# A nanobody against an AAA+ ATPase domain protein

A histidine sits on a helix of the target, between a methionine and a leucine, offering a ring that can both stack and form hydrogen bonds. Loops and strands surround this patch of an AAA+ ATPase domain-containing protein from Arachidicoccus soli, and the binder is a 112-residue nanobody. All structures and binding changes here come from computation, with nothing measured.

Target sequence: MKERDFKHLPDMSDDWKNTFGEIPNSFIMLAFGDSGNGKSSFIMQIIREIMHLGTILYVALEEGISATVQRNINRAFAEDEYYTNIRFTDHTSNYETLFDYLKGRNRERFIIIDSLQYWDIDYRKYKRLKEAFPRKSFIFISHAEGKRPSGKTGINIYYDATVKVFVSHYVAHIISRGGRISNYVIWEAGALQHFGKKELNKLIKAKN

Starting nanobody: EVQLVESGGGLVQAGGSLRLSCVASGIDVRRNALAWYRQPPGNERDWVATIIGKRLHYADSVKGRFTVSRDNAKNTLYLQMNSLEPEDTATYYCWDIGNDIWGQGTLVTVSS

Predicted complex (target, then binder):
């Protein structure tokens, strides 16, 4: 089979492959969970995994470009690492402004929306975005209500997404393409404190 | 202004080796995310390799045969290509990912 029939993200780590399997070059991810459970740390780890393939635009709608965002970056990257291909923007970008930005210059390959609740879009606007930029990947960050994304738009995106990630107590619970299930430990010390070693080992080994 | 200039392309027999250079100006090759892409005749550009800080990434098709490196003093990115195959025939481009600046390209032809 020639390469152009199926193109997946190249040169991903063993952790990525074990976590997500093979996902397409252009994907939709919905990452949801309550504050303080490792959601932002997980997203920064994702950025480290994909940044060799293109520019990342981080749209910081919920907190803006802040000390919290800076600390998340500093934890995720060594002090001597540079991330010149990660660009940040804050809540001065609304949906139409971002849409027009992406339409005019096609430099960012991965777009991270933090968070869906502060963007105030419906499912129609989401589909418009997805359809307009089929060669880009979108990572939506959302609040949770229990074990589900918050709000109608979040739930509808959940069912459309390539990868669904529920973040709880520093563990990412992942459903990827084809219903593949895996768990990923975002921060071992935090997860151990909540689950204990025995239960955490069960989560790590739980796969379909 | 940021500028990238590739050189070192040419005709080589299968099994041979070639080293491409990408001389940069207006950026610091030590600090920027830099990549090699190639465009085979009549095809789209394909990713070859990326260097970000100390991290190196390679496409499966070139892993073990190609090595990306840089010389910080000369502000130059290199692609060492060994065990070349006819399928490696392409125009090779360097790319500053963050600034979205491409070089002009250098043609590599691998004869069987």
């Amino acid at each position: 089979m020639k390469e152009r029939d199926f193109k997946h993200l190249p040169d991903m780590s063993d952790d990525w492959k074990n976590t997500f399997g093979e996902i397409p070059n252009s994907f939709i991810m919905l990452a949801f969970g309550d504050s303080g459970n490792g959601k932002s740390s997980f997203i920064m780890q994702i950025i480290r995994e994909i940044m060799h393939l293109g520019t990342i635009l981080y749209v910081a709608l919920e907190e803006g470009i802040s000390a919290t965002v800076q600390r998340n970056i500093n934890r995720a990257f060594a002090e001597d690492e540079y991330y010149t291909n990660i660009r940040f923007t804050d809540h001065t970008s609304n949906y139409e402004t971002l849409f027009d930005y992406l339409k005019g210059r096609n430099r960012e390959r991965f777009i991270i929306i933090d968070s869906l609740q502060y963007w105030d879009i419906d499912y129609r606007k989401y589909k418009r975005l997805k359809e307009a930029f089929p060669r880009k990947s979108f990572i939506f960050i959302s609040h949770a209500e229990g074990k589900r994304p918050s709000g109608k738009t979040g739930i509808n995106i959940y069912y459309d997404a390539t990868v669904k990630v529920f973040v709880s107590h520093y563990v990412a619970h992942i459903i990827s393409r084809g219903g593949r299930i895996s768990n990923y430990v975002i921060w071992e010390a935090g997860a151990l404190q909540h689950f204990g070693k025995k239960e955490l080992n069960k989560l790590i080994k739980a796969k379909n | 202004e940021v500028q990238l200039v590739e050189s070192g392309g040419g005709l080589v027999q299968a099994g041979g080796s070639l080293r491409l250079s990408c001389v940069a100006s207006g950026i610091d090759v030590r600090r920027n995310a830099l990549a090699w892409y190639r465009q085979p005749p009549g095809n789209e550009r394909d990713w070859v390799a990326t260097i970000i800080g100390k991290r190196l990434h390679y496409a499966d098709s070139v892993k073990g045969r190609f090595t990306v490196s840089r010389d910080n003093a000369k502000n130059t990115l290199y692609l060492q290509m060994n065990s070349l195959e006819p399928e490696d025939t392409a125009t090779y481009y360097c790319w500053d990912i963050g600034n979205d600046i491409w070089g002009q390209g250098t043609l590599v032809t691998v004869s069987s």

Numbering runs sequentially along each chain, without an antibody scheme. In the starting model, the histidine, target H52, lies against binder W47, T50, I52 and H57. CDR1 meets target Y82 and N85, while CDR3 reaches the strands carrying target T55 and R87. Each step mutates the incumbent, the best nanobody so far, and is compared with it.

## CDR3 and its neighbours at the interface

Step 1 is I97M, in CDR3, and it is predicted to enhance affinity. Binder I97 rests against target G54 and N85, with a backbone hydrogen bond to target T55, and methionine keeps all of this. The contacts therefore do not explain the gain, though an unbranched, flexible side chain may settle more easily over the glycine. I97M is carried forward.

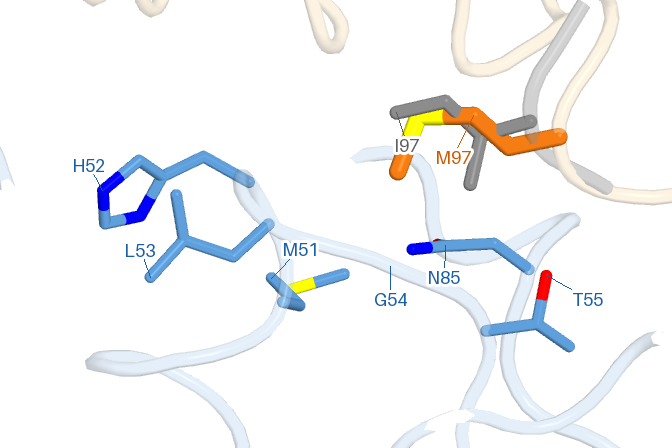
I97M beside target M51, H52, L53, G54, T55 and N85, with the old side chain gray, the new one orange and target residues blue. In every panel, a dashed line is a polar contact in that particular model; the text follows the consensus of the predictions, so the two can differ.

Step 2 is H57F+G98L+D100E, whose modelled binding falls far below the incumbent's. Before the change, H57 in CDR2 hydrogen-bonds to target D11 and touches target H52. In CDR3, the backbone of G98 bonds to target R87, and D100 lies against target R107. The variant cannot be placed reliably on the target, so there are no new contacts to inspect. Removing a polar ring and adding bulk at a glycine could each be costly, but this step cannot separate the mutations.

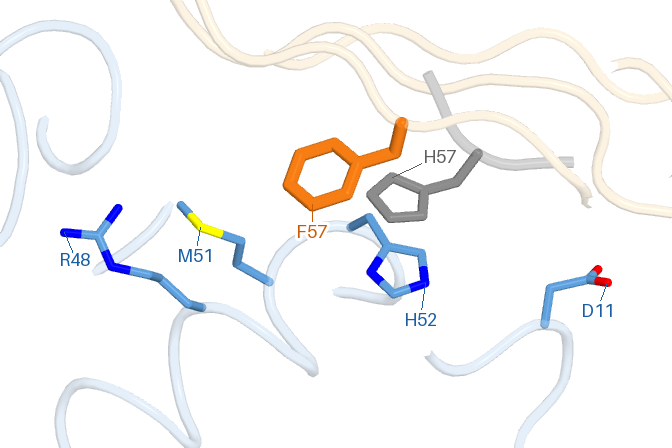
H57F with target D11, R48, M51 and H52.

Step 3 is D28T+N32Q+G53S, and this binder is predicted to outbind the incumbent. Position 28 in CDR1 has no lasting contact before or after. Nearby, N32 only grazes target T84, whereas the longer glutamine lies against it and forms a hydrogen bond. In CDR2, G53 skims target D80 and Y82, while serine nestles against target E81 and Y82 and bonds to the latter through its backbone.

Binder R55 also gains contact with target M51, and binder K54 loses its packing against target D80. Small or slender polar groups seem to suit this target loop, although no single mutation can take the credit. All three join the incumbent.

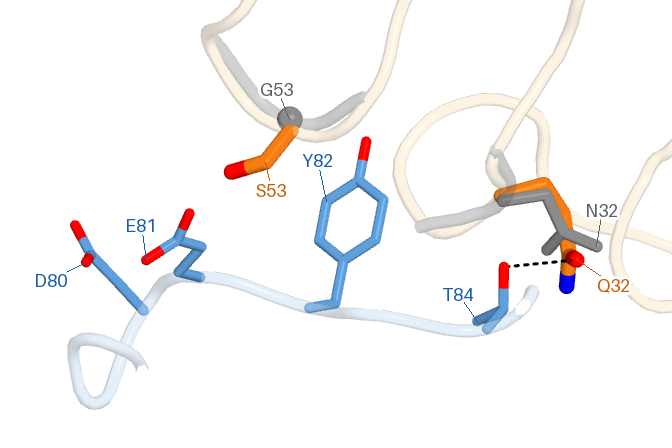
G53S and N32Q with target D80, E81, Y82 and T84.

Step 4 is H57T+W95Y+D100Q, a combination computed to reduce affinity sharply. It shortens the CDR2 side chain that reaches target D11 and H52, shrinks the CDR3 ring covering target G54, and neutralizes the charge beside target R107. No dependable complex emerges. A glycine leaves room for a broad ring such as tryptophan, so tyrosine may cover it less well, but any of these mutations could be responsible.

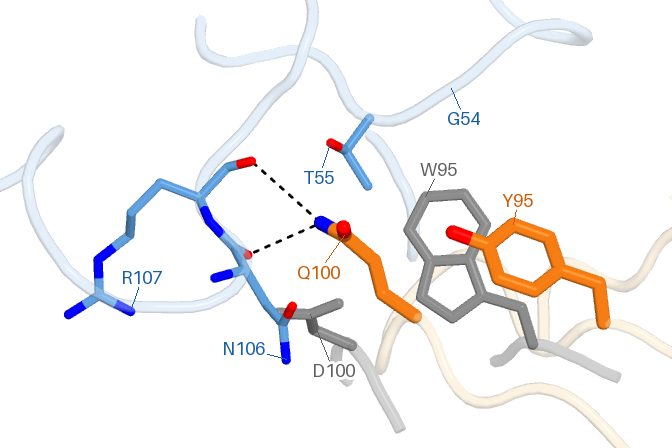
D100Q and W95Y with target G54, T55, N106 and R107.

## CDR2 against the target helix

Step 5 is I52A, and its predicted binding greatly underperforms the incumbent's. Binder I52 in CDR2 presses against target M51 and H52, while alanine makes no steady contact at all. Binder R55 also loses touch with target M51. A methyl group is probably too short to bury this nonpolar stretch of helix.

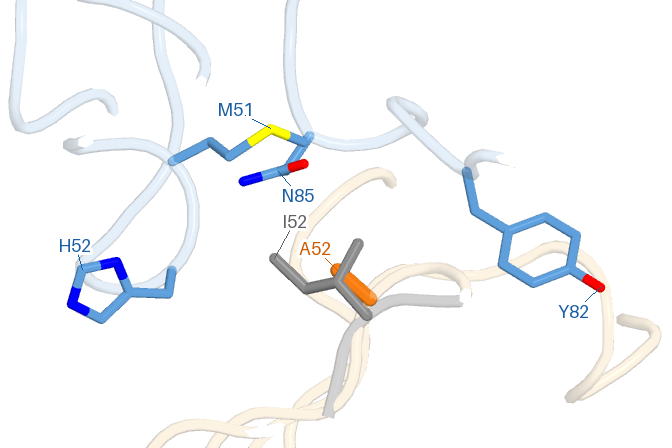
I52A with target M51, H52, Y82 and N85.

Step 6 is R55L, also in CDR2, and the binder carrying it is expected to bind far more weakly. Binder R55 lies near the like charge of target R48, which might look like a flaw. Yet it also hydrogen-bonds to that residue's backbone and leans on target M51. Leucine merely brushes target M51 and Y83. Binder I52 picks up target Y83, but the backbone bond from binder Y58 to target D11 disappears. Arginine's reach and hydrogen bonding appear to outweigh any repulsion.

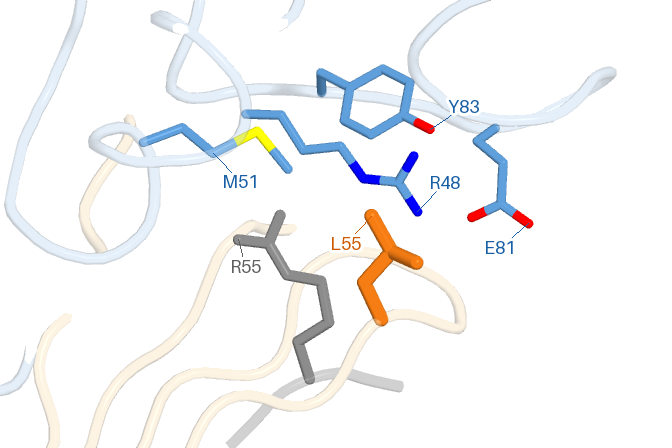
R55L with target R48, M51, E81 and Y83.

## The flanking target loops

Step 7 is R31Y, in CDR1, and it is predicted to be affinity-neutral. In this incumbent, binder R31 has only glancing contact with target Y82 and T84. Tyrosine settles against target Y82, while binder S53 loses contact with target E81. One contact may simply offset the other, and the incumbent keeps R31.

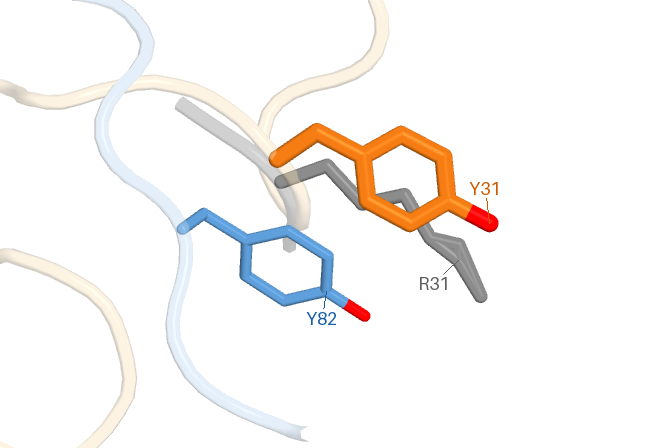
R31Y with target Y82.

Step 8 is D100N, in CDR3, and its computed binding outperforms the incumbent's. Aspartate lies against target R107, whereas asparagine hydrogen-bonds to the backbone of target N106. The side chains are nearly the same size, but the amide can donate a hydrogen bond, which may suit this loop better.

The interface adjusts elsewhere too. Framework Y37 gains a bond to the backbone of target L53, and binder W95 reaches target T55. Binder R55 leaves target M51, and binder M97 loses its backbone bond to target T55. The gain may reflect this whole reseating. D100N is carried forward.

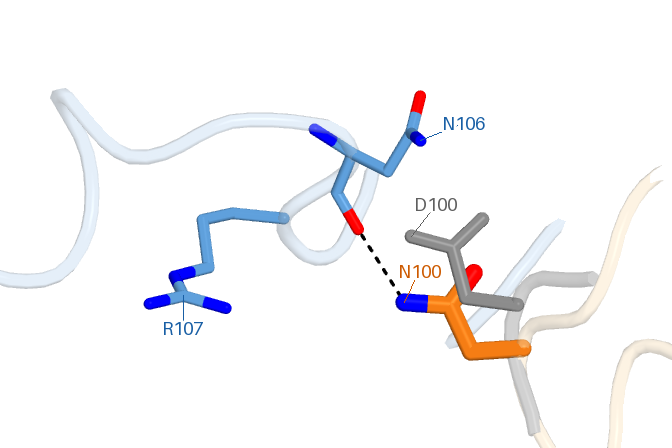
D100N with target N106 and R107.

Step 9 is R31Y+T50I+S53G, and this binder is predicted to fall far short of the incumbent. In CDR2, T50 touches target H52 and hydrogen-bonds to its backbone, and S53 now bonds to target Y82 through both backbone and side chain. The mutations remove both hydroxyls and replace the CDR1 arginine lying against target Y82. The resulting placement is too uncertain to read. Since R31Y alone was neutral on an earlier incumbent, suspicion falls on the CDR2 mutations, without singling out either.

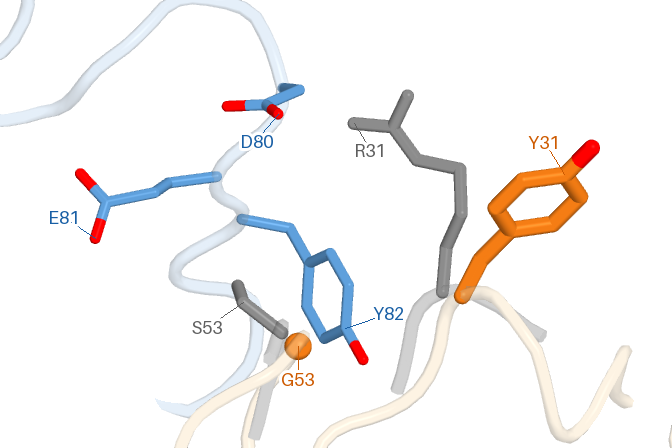
S53G and R31Y with target D80, E81 and Y82, shown with the variant laid onto the earlier design's pose.

## The CDR1 and CDR2 face

Step 10 is I52L, which leaves modelled affinity about the same. Binder I52 currently contacts target M51, and leucine contacts both target M51 and H52. Taken with the alanine result, this suggests that the CDR2 position needs hydrophobic bulk but tolerates different branching. Isoleucine stays.

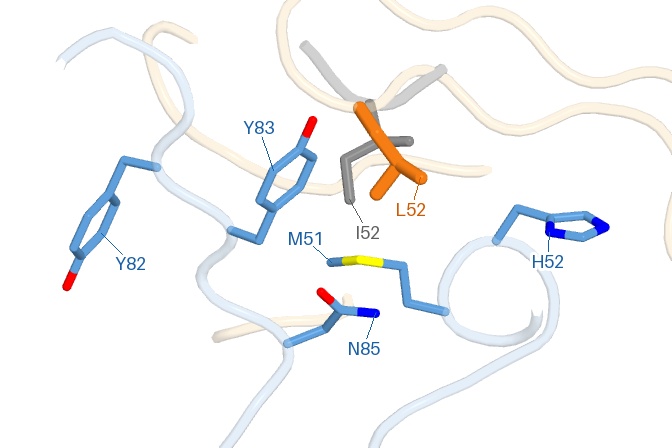
I52L with target M51, H52, Y82, Y83 and N85.

Step 11 is R30G+R55K+Y58R, whose predicted binding trails the incumbent's by a wide margin. CDR1 position 30 grazes target Y82 either way, and CDR2 position 58 keeps its backbone bond to target D11. Lysine at binder position 55 forms a salt bridge with target E81, but gives up the bond to the backbone of target R48 while staying near its positive charge.

Elsewhere, binder D60 comes close to the like-charged target D11, binder R31 leaves target Y82, and binder N100 gains packing against target N106. Losing the bond to target R48 echoes R55L and is a plausible cause, though the other mutations may contribute.

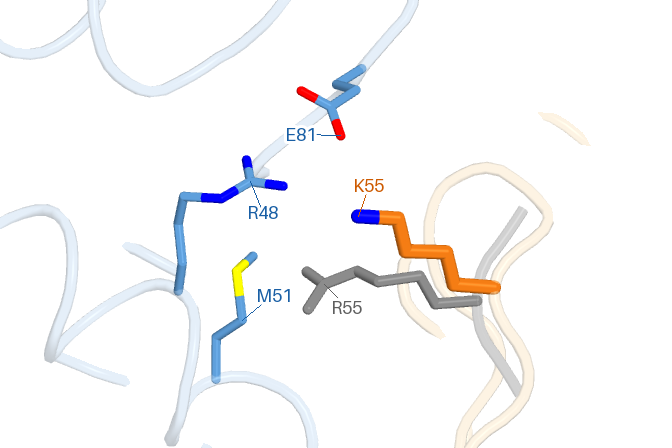
R55K with target R48, M51 and E81.

Step 12 is S53L, and the binder with it is computed to bind much less well. Serine at this CDR2 position fits against target E81 and Y82, bonding to the backbone of the latter. With leucine, no trustworthy pose is found. A bulky side chain without a hydroxyl probably crowds the loop and leaves a backbone group unpartnered.

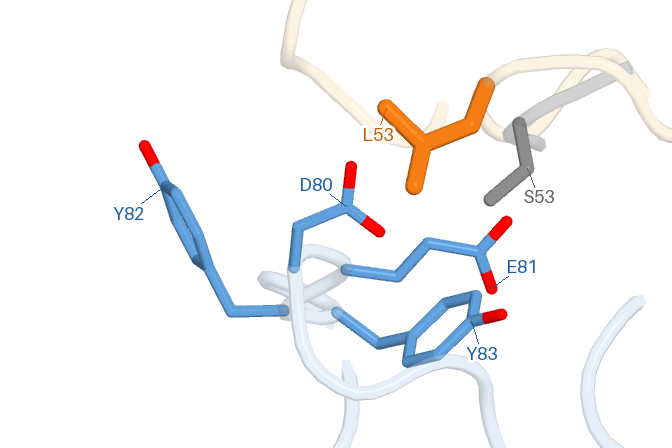
S53L with target D80, E81, Y82 and Y83.

Step 13 is R30Y+A33Y+Y58I, predicted to be strongly affinity-reducing. In CDR1, R30 only skims target Y82, while A33 sits against target N85 and bonds through its backbone to target T84. In CDR2, Y58 holds target D11 through its backbone. The variant has no well-defined position on the target. A large ring replacing the closely seated alanine could obstruct the approach, but that mutation is never tested alone.

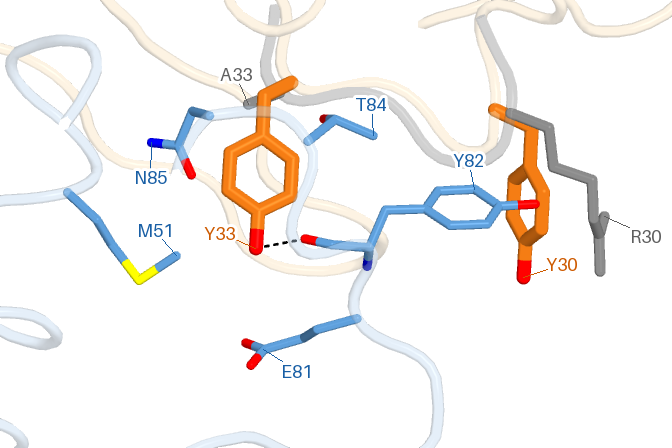
A33Y and R30Y with target M51, E81, Y82, T84 and N85.

## Polar contacts around the site

Step 14 is N100H, in CDR3, and its expected binding underperforms the incumbent's. Histidine keeps the hydrogen bond to the backbone of target N106 and adds packing against target T55 and N106. Binder R30 also gains a bond to target Y82.

However, binder Y37 and S53 lose their bonds to the backbones of target L53 and Y82, respectively, and framework D46 loses a salt bridge with target K7. The larger ring may shift the whole nanobody, so that a richer local contact comes at a cost elsewhere.

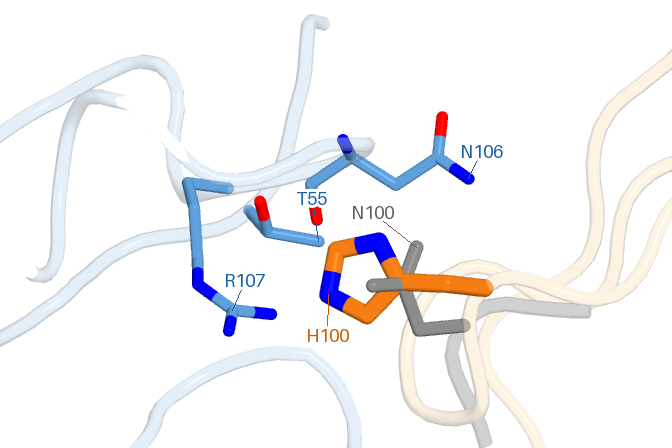
N100H with target T55, N106 and R107.

Step 15 is H57F alone, and this binder is predicted to lag far behind the incumbent. Phenylalanine keeps the CDR2 contact with target H52 but cannot hydrogen-bond to target D11. Binder D60 moves near that same negative charge, binder Y37 loses its bond to target L53, and binder S53 loses its packing and side-chain bond to target Y82. Binder N100 gains some contact with target N106.

A ring alone seems insufficient here, since histidine also partners the aspartate. This fits the losses in steps 2 and 4, both of which replaced it.

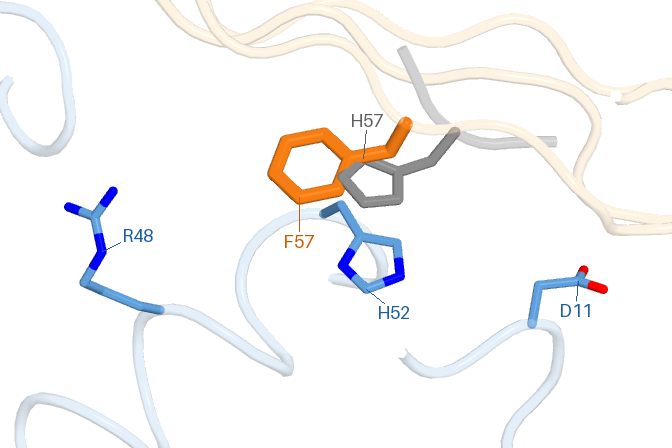
H57F with target D11, R48 and H52.

Step 16 is R31G, in CDR1, and it is computed to be affinity-neutral. Arginine's contact with target Y82 gives way to a backbone hydrogen bond with target T84. Framework D46 loses its salt bridge with target K7, and framework R70 its bond to target Y82. With tyrosine and glycine both tolerated, this side chain appears to contribute little. The incumbent is unchanged.

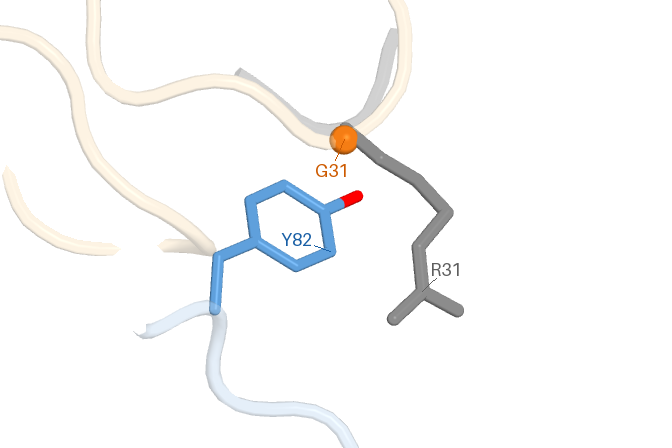
R31G with target Y82.

## The whole interface

The best design is the incumbent from step 8, carrying D28T+N32Q+G53S+I97M+D100N. It is predicted to bind far better than the starting nanobody, and its interface is modelled with confidence.

Final nanobody: EVQLVESGGGLVQAGGSLRLSCVASGITVRRQALAWYRQPPGNERDWVATIISKRLHYADSVKGRFTVSRDNAKNTLYLQMNSLEPEDTATYYCWDMGNNIWGQGTLVTVSS

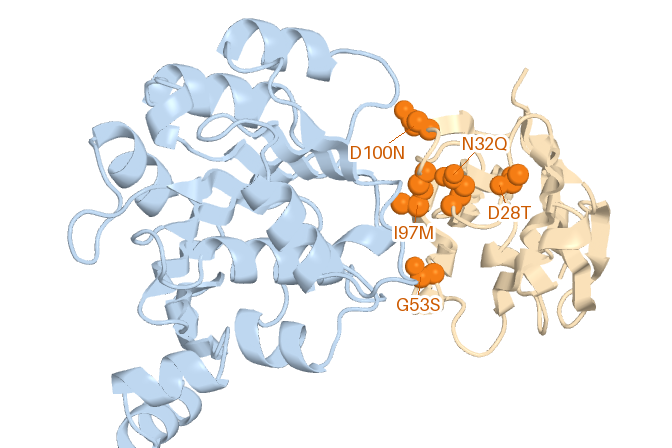
The final complex, with the target pale blue, the binder pale orange and the side chains that differ from the start as orange spheres.

At the target helix, the predictions favor a sizeable aliphatic side chain at binder position 52, either isoleucine or leucine, against target M51. They favor arginine at binder position 55 to reach the backbone of target R48, and histidine at 57 to link target H52 and D11. Binder W47 and T50 also hold target H52, though neither is tested alone.

Along the target loop from D80 to N85, the favored design has serine at binder position 53, with glutamine at 32 and alanine at 33 supported less directly. In CDR3, the predictions prefer methionine at 97, which joins W95 over target G54, and a compact amide at 100 for the backbone of target N106. Binder position 31 is permissive.

The changes to avoid, by these predictions, are shrinking binder position 52, adding bulk at 53 or 100, and putting nonpolar side chains at 55 or 57. Much of this modelled interface rests on hydrogen bonds to the target's backbone, and extra packing does not appear to make up for losing them.